# An antibody Fv against a cyanovirin-N domain-containing protein

The surface this antibody covers consists of a short helix, the loops around it and parts of neighbouring strands. It belongs to a cyanovirin-N domain-containing protein from Pezizomycotina fungi and is largely polar, with both acidic and basic side chains. All structures and binding changes here are computed by a model that judges predicted interfaces; none is measured.

Target sequence: MSFNTNSSNIRVDDGHILRATLRNGNGDEVESELDLNSCLGNNNGRFEWGGRDFSGSAENITFTVEGDAQVPILRARLQGSNDSSDSDVNLAERIGNNNGSLSFA

Starting Fv: VH: QVQLQHSGGGLEQPGGSLRISCAASGFTFDSGFMSWVRQAPGKGLQWVSTIWLRNGKTHYADSVRGRFTVSRDTSKNMVYLQMNSLRVEDTALYYCVKYQGNRYFWGQGTLVTVSS VL: DIQMTQSPATLSVSPGETVTLSCRASQSISSWLAWYRHKAGQAPMILVSGANRRYSGAPARFSGSGYGTEFTLTITSLQSEDFAVYYCLQTEEYPRTFGQGTKVEVK

In silico complex, binder last:
Amino acid sequence: MSFNTNSSNIRVDDGHILRATLRNGNGDEVESELDLNSCLGNNNGRFEWGGRDFSGSAENITFTVEGDAQVPILRARLQGSNDSSDSDVNLAERIGNNNGSLSFA
Amino acid sequence: QVQLQHSGGGLEQPGGSLRISCAASGFTFDSGFMSWVRQAPGKGLQWVSTIWLRNGKTHYADSVRGRFTVSRDTSKNMVYLQMNSLRVEDTALYYCVKYQGNRYFWGQGTLVTVSS
Amino acid sequence: DIQMTQSPATLSVSPGETVTLSCRASQSISSWLAWYRHKAGQAPMILVSGANRRYSGAPARFSGSGYGTEFTLTITSLQSEDFAVYYCLQTEEYPRTFGQGTKVEVK
């Protein structure tokens, strides 16, 4: 299940720390964080799931929660080998709620 | 705590050379970029050069390209600006600036004076 | 290279006033603009990035707006530390370029 379902206070701090209030399997609200640098990289100006350290080659990292479905969009200008690219990624694509913990799957 | 410490400023003759340095602590050195920004006496701020720390890519202002070289030493967490063929108009207070994770950290600056 | 032009060059105002500073780019820089306050004897302080995002730790009285070629910084209820020189900086492309500055001085 994607982490944005039934969650609140979704934000990205310091350009790479995803934080949210999640519900665990008991229904308790718990704070969780995940360093996106552990699971998100930069492949020649494009976000890459399973990569690492995207923020080290990014500028102007922004995060928005969009629409009633709380779609969590990360945006940045990513350095490529020759040029930079403005890119985005939907964090709900690969990040879920594992019993109150944000997890990369 | 991120801290930037300048060194290496001073007085030089036109046509001479000088290296200024910026030591960084309290963060992941190979993330983001370091820039040099200068202010000549009575003038505004001028961007001089940038080095992206992971891949070493460099950029220069037109007024210094070919004369100045920015470089990094990741083992010492240092960024250098090698200034060759110095001109009087290079006289300025030189700041180093670290960017990472949407944060900017400024050093206190070091004075470079070029005069005969 | 992208030229940044600030206006006015000098602004004489009293504490507590609200002021608006302007910055114009010679070509579109979309939202790739930062505002800095620079007091003599101190390192420059970033106030706004991305044209309208107040920098974390910058006082709430600062706000930026604009897109493309026309940008403004608004300072509400000017404080004593706000009498300084203000710079805009474009970060759309290299070489990065500052405006020439606006000096805000006490009337």

Antibody residues carry H: for the heavy chain or L: for the light chain, and target residues have no prefix. Numbering is sequential along each chain. Each mutant is made from the baseline, the best design so far, and compared with it.

## Heavy CDR1 and CDR3 along the G56–I61 stretch

H:G32, in CDR-H1, makes a backbone-to-backbone hydrogen bond with G56. H:Y99, in CDR-H3, rests against E59 and hydrogen-bonds to the N60 backbone. Is the H:G32N + H:Y99N version predicted to be a better binder than the baseline?

Result: No, it is a far poorer binder in the model, which cannot place it with confidence. Asparagine may crowd the close backbone approach at H:32, or be too short to replace the ring at H:99. The pair does not tell us which matters.

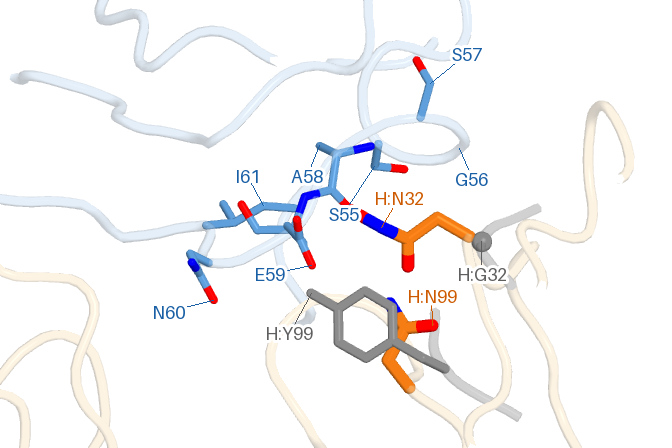
H:G32N + H:Y99N beside target residues S55 to I61, with old side chains in gray, new ones in orange and the target in blue. Only one of the repeated predictions is pictured each time, with dashes for its possible hydrogen bonds; the discussion ignores those that don't recur across predictions.

H:N102, also in CDR-H3, lies against I61 and hydrogen-bonds to its backbone. Does H:N102G bring about stronger predicted binding?

Result: No, predicted binding weakens sharply, and no reliable pose emerges. Glycine has no side chain to pack or bond with, and it may also loosen the loop.

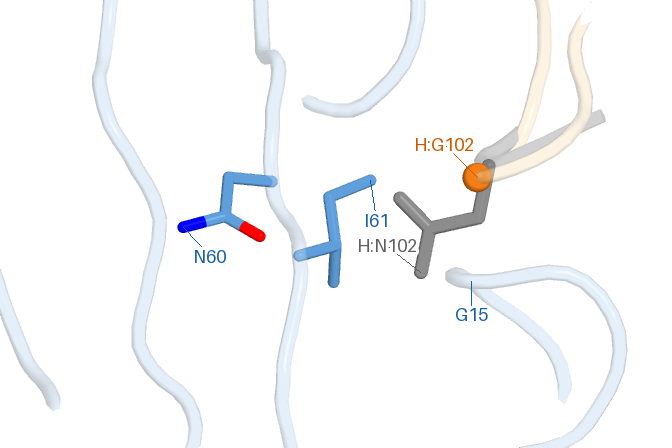
H:N102G near G15, N60 and I61.

H:Y99 and H:N102 together contact the run from E59 to I61. How is predicted binding affected by H:Y99L + H:N102S?

Result: Very negatively, and the binding geometry becomes uncertain. Leucine lacks tyrosine's hydroxyl, and serine has less reach than asparagine. Either change could weaken the hold on the target backbone.

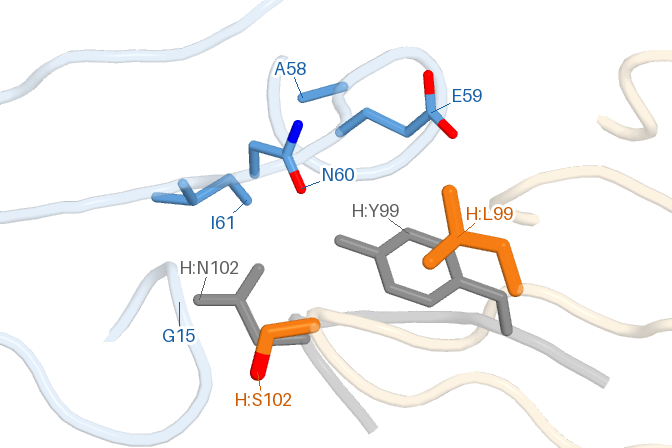
H:Y99L + H:N102S with G15 and the A58–I61 segment.

## Contacts around the helix and the E59–N60 loop

H:G101, in CDR-H3, only grazes D14 and G15, while L:R96, in CDR-L3, forms a salt bridge with E59. Is H:G101F + L:R96L expected to be a better binder than the baseline?

Result: No, it is expected to be much poorer, and the model settles on no trustworthy complex. Leucine cannot balance the charge of E59, and phenylalanine may be too bulky for the glycine site. Their effects cannot be separated here.

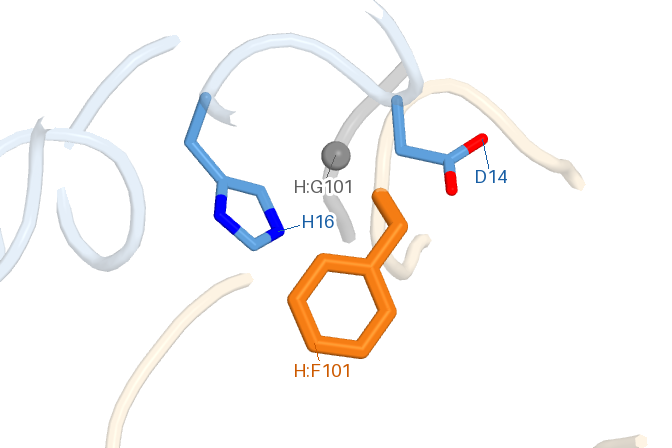
H:G101F, laid onto the baseline pose, near D14 and H16.

In CDR-H2, H:W52 lies against S57 and Q79, and H:K57 hydrogen-bonds to the N82 backbone. Does H:W52Y + H:K57T give stronger binding in the model?

Result: No, modelled binding weakens greatly, with no dependable pose. Tyrosine offers a smaller ring surface, and threonine probably cannot reach as far as lysine. Either loss could be responsible.

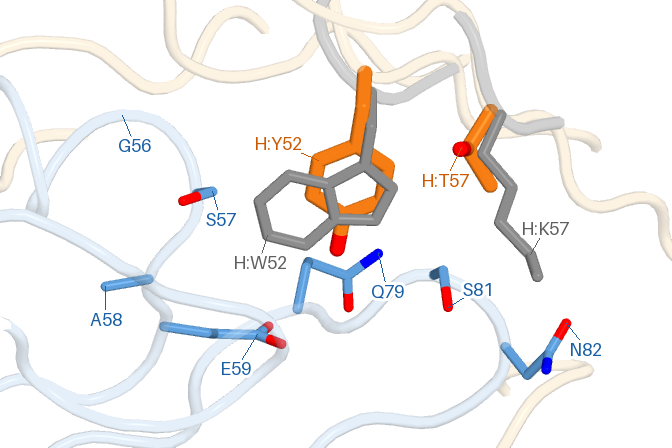
H:W52Y + H:K57T, laid onto the baseline pose, with G56 to E59, Q79, S81 and N82.

L:R53, in CDR-L2, hydrogen-bonds to N60 and leans on T62, while H:Y99 contacts E59 and the N60 backbone. How is predicted binding affected by H:Y99F + L:R53M?

Result: Very negatively, and the model is unsure how the mutant would sit. Both mutations roughly preserve shape while removing polar groups. This suggests that shape alone is not enough around N60, although neither mutation is tested separately.

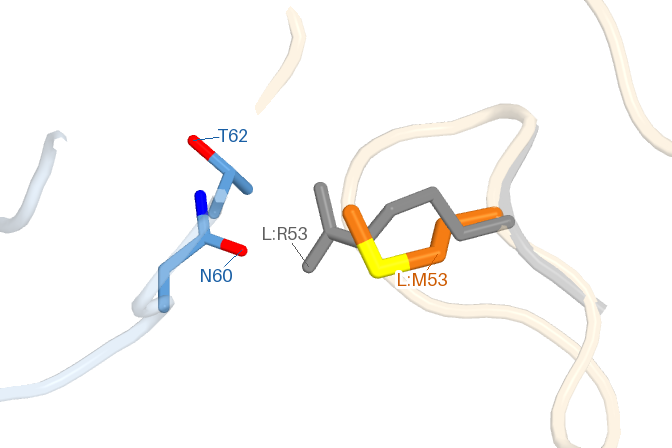
L:R53M, laid onto the baseline pose, beside N60 and T62.

Now consider L:R53 alone, with its contacts to N60 and T62. Is the L:R53W version predicted to be a better binder?

Result: No, it is predicted to be far poorer and has no convincing placement. A rigid indole probably cannot reproduce the reach and hydrogen bonding of arginine, and it also lacks the charge.

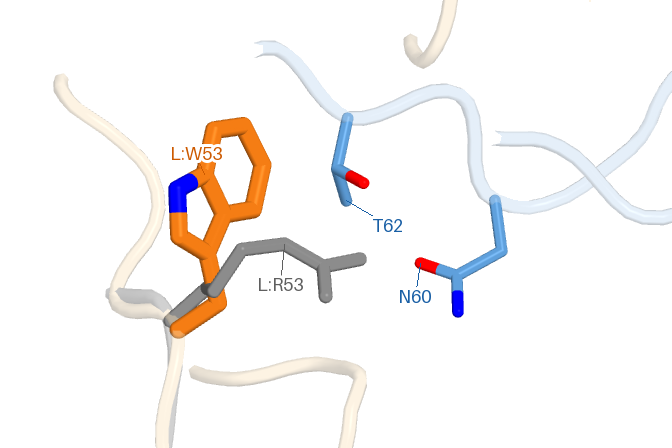
L:R53W, laid onto the baseline pose, beside N60 and T62.

## Heavy CDR2 between S57 and Q79

The indole of H:W52 spans S57 in the helix and Q79 in a strand. Does H:W52T bring about stronger predicted binding?

Result: No, predicted binding falls steeply, and the pose is unresolved. A small branched side chain is unlikely to cover the same gap.

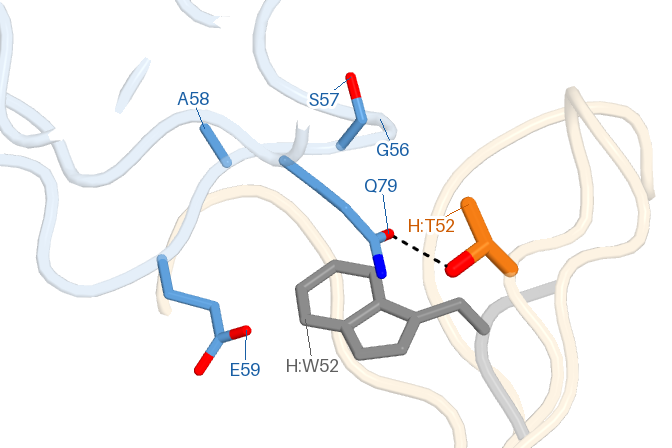
H:W52T with G56 to E59 and Q79.

Histidine offers a smaller, more polar aromatic ring where H:W52 meets S57 and Q79. How is computed binding affected by H:W52H?

Result: Very negatively, again without a reliable complex. Taken with the threonine mutant and the paired tyrosine mutant, this suggests that the site needs the broad face of tryptophan and that aromaticity alone is insufficient.

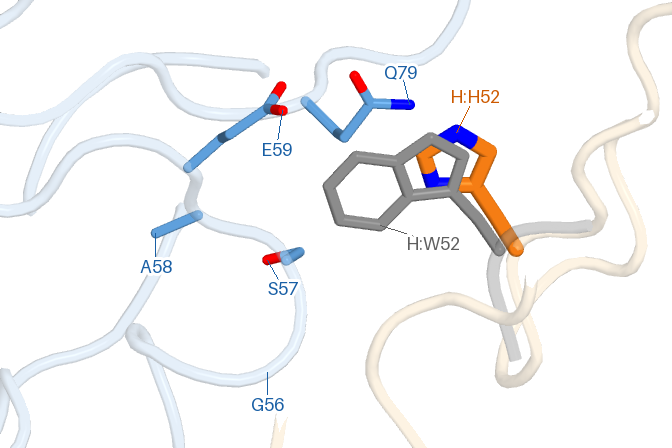
H:W52H, laid onto the baseline pose, with G56 to E59 and Q79.

## Light CDR1 and CDR3 beside N60 and R77

L:W32, in CDR-L1, packs against E59, N60 and R77. L:T91, in CDR-L3, makes only glancing contact with E59 and R77. Is L:W32F + L:T91Y predicted to be a better binder than the baseline?

Result: Yes, it is the better binder in the model and becomes the baseline. L:F32 keeps the packing on N60 and R77, while L:Y91 lies against E59 and hydrogen-bonds to N60. Elsewhere, H:N102 gains contact with G15, and H:Y99 loses its bond to the N60 backbone. The smaller ring at L:32 may make room for the tyrosine, but the credit belongs to the pair.

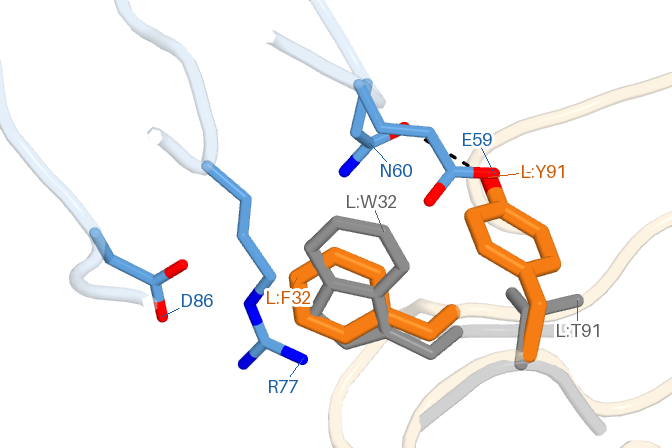
L:W32F + L:T91Y among E59, N60, R77 and D86.

L:S31, in CDR-L1, just brushes N60. Does L:S31N bring about stronger predicted binding than the new baseline?

Result: Yes, stronger binding is predicted, and the mutation is carried forward. L:N31 hydrogen-bonds to N60, while the contact between H:N102 and G15 disappears. The longer amide side chain probably reaches a partner that serine could barely approach.

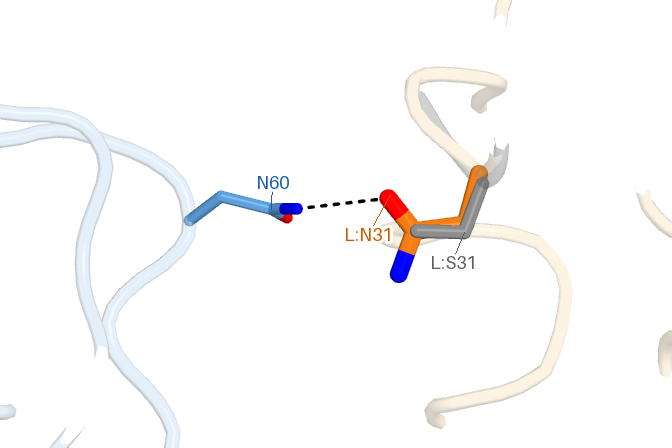
L:S31N beside N60.

In this baseline, L:Y91 packs against E59 and N60 and hydrogen-bonds to N60, while L:R96 pairs with E59. How is predicted binding affected by L:Y91D + L:R96H?

Result: Very negatively, with no pose the model trusts. Aspartate removes the ring and brings negative charge near E59, and histidine is shorter than arginine and mostly neutral. Together they probably make this a poor environment for a glutamate.

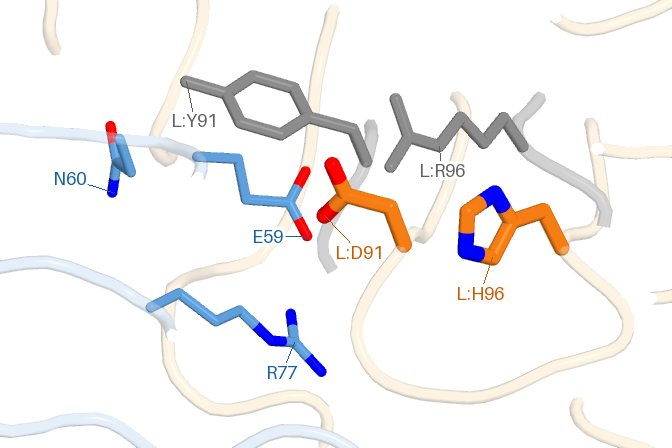
L:Y91D + L:R96H near E59, N60 and R77.

L:S30, in CDR-L1, has no persistent contact with the target. Is the L:S30K version expected to be a better binder?

Result: No, the two are predicted to be on par, so the baseline stays. The lysine forms a salt bridge with D86 but also comes close to the positive R77, and the attraction and repulsion may cancel. Elsewhere, H:W52 gains packing on E59 as L:Y91 loses it, and H:Y99 bonds to the A58 backbone.

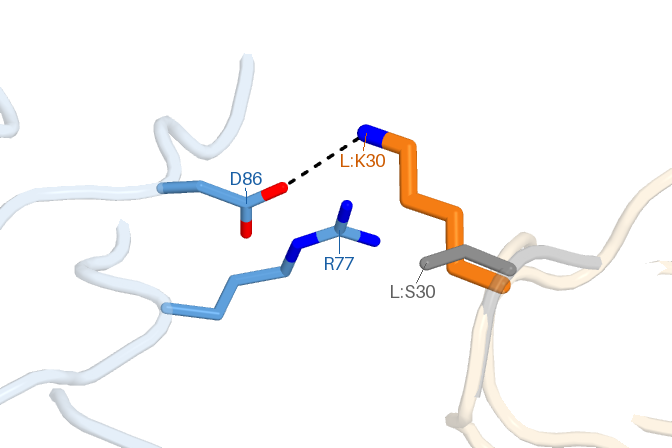
L:S30K near R77 and D86.

L:R96 supplies the salt bridge to E59. Does L:R96A give stronger binding in the model?

Result: No, modelled binding weakens greatly. Alanine makes no lasting target contact, and L:E92 also loses its salt bridge with R77. L:Y91 gains a backbone hydrogen bond with R77, and the shifts around E59 and A58 seen with L:S30K recur. This single mutation points to the arginine as an anchor, which fits the paired leucine and histidine mutants too.

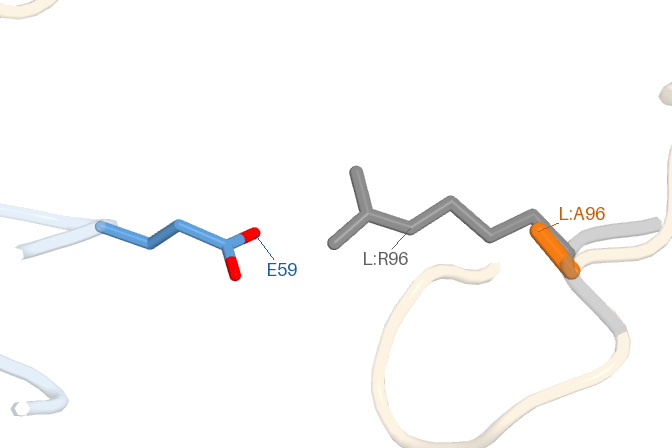
L:R96A beside E59.

## Heavy CDR3 near D14

H:G101 lies at the edge of the interface, in faint contact with D14 and G15. How is predicted binding affected by H:G101A?

Result: Positively, and this mutant becomes the baseline. The alanine lightly touches D14, H16, S55 and I61. H:W52 gains packing on E59, L:Y91 loses it, and H:Y99 bonds to the A58 backbone. Those same shifts occur with L:S30K and L:R96A, so the contacts do not clearly explain the gain. The methyl group may fill a small space or steady the loop.

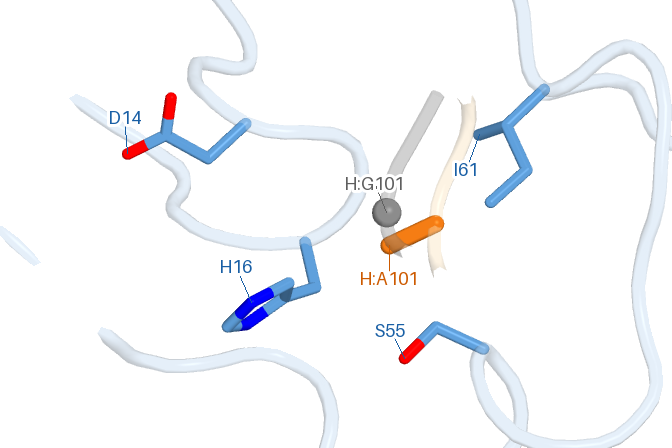
H:G101A among D14, H16, S55 and I61.

## The assembled interface

The best design overall carries H:G101A + L:S31N + L:W32F + L:T91Y. It is predicted to bind far better than the starting Fv, and its interface is modelled with confidence.

Final Fv: VH: QVQLQHSGGGLEQPGGSLRISCAASGFTFDSGFMSWVRQAPGKGLQWVSTIWLRNGKTHYADSVRGRFTVSRDTSKNMVYLQMNSLRVEDTALYYCVKYQANRYFWGQGTLVTVSS VL: DIQMTQSPATLSVSPGETVTLSCRASQSISNFLAWYRHKAGQAPMILVSGANRRYSGAPARFSGSGYGTEFTLTITSLQSEDFAVYYCLQYEEYPRTFGQGTKVEVK

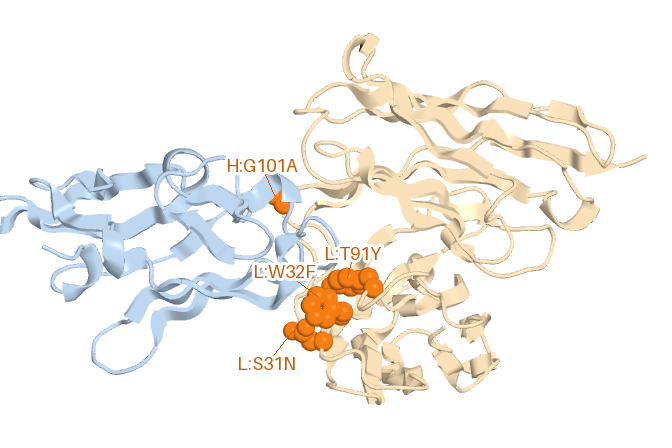
The whole final complex, with the target in pale blue, the antibody in pale orange and side chains that differ from the start as orange spheres.

## What this target wants from a binder

The predictions favor a close fit around E59 and N60. E59 wants the long, positive side chain of L:R96, with the rings of H:F33, H:W52 and H:Y99 packed against it. N60 suits hydrogen-bonding partners such as L:N31 and L:Y91, the tyrosine being supported only in combination with L:F32. Nearby, R77 pairs with the acidic L:E92 and rests against L:F32.

On the heavy chain, the model favors full-sized tryptophan at H:52, asparagine at H:102 for the I61 backbone, and alanine over glycine at H:101. L:R53 is also worth keeping, although it makes no clear contact in the final model. H:G32, H:Y99 and H:K57 bond to the target backbone at G56, A58 and S81 respectively, but they are mutated only in pairs, so their individual importance is less certain.

The predictions argue against removing the charge at L:96, shrinking H:52 or H:102, and trading the polar contacts around N60 for purely hydrophobic ones. They also show no benefit from lysine at L:30, where reaching D86 means approaching R77.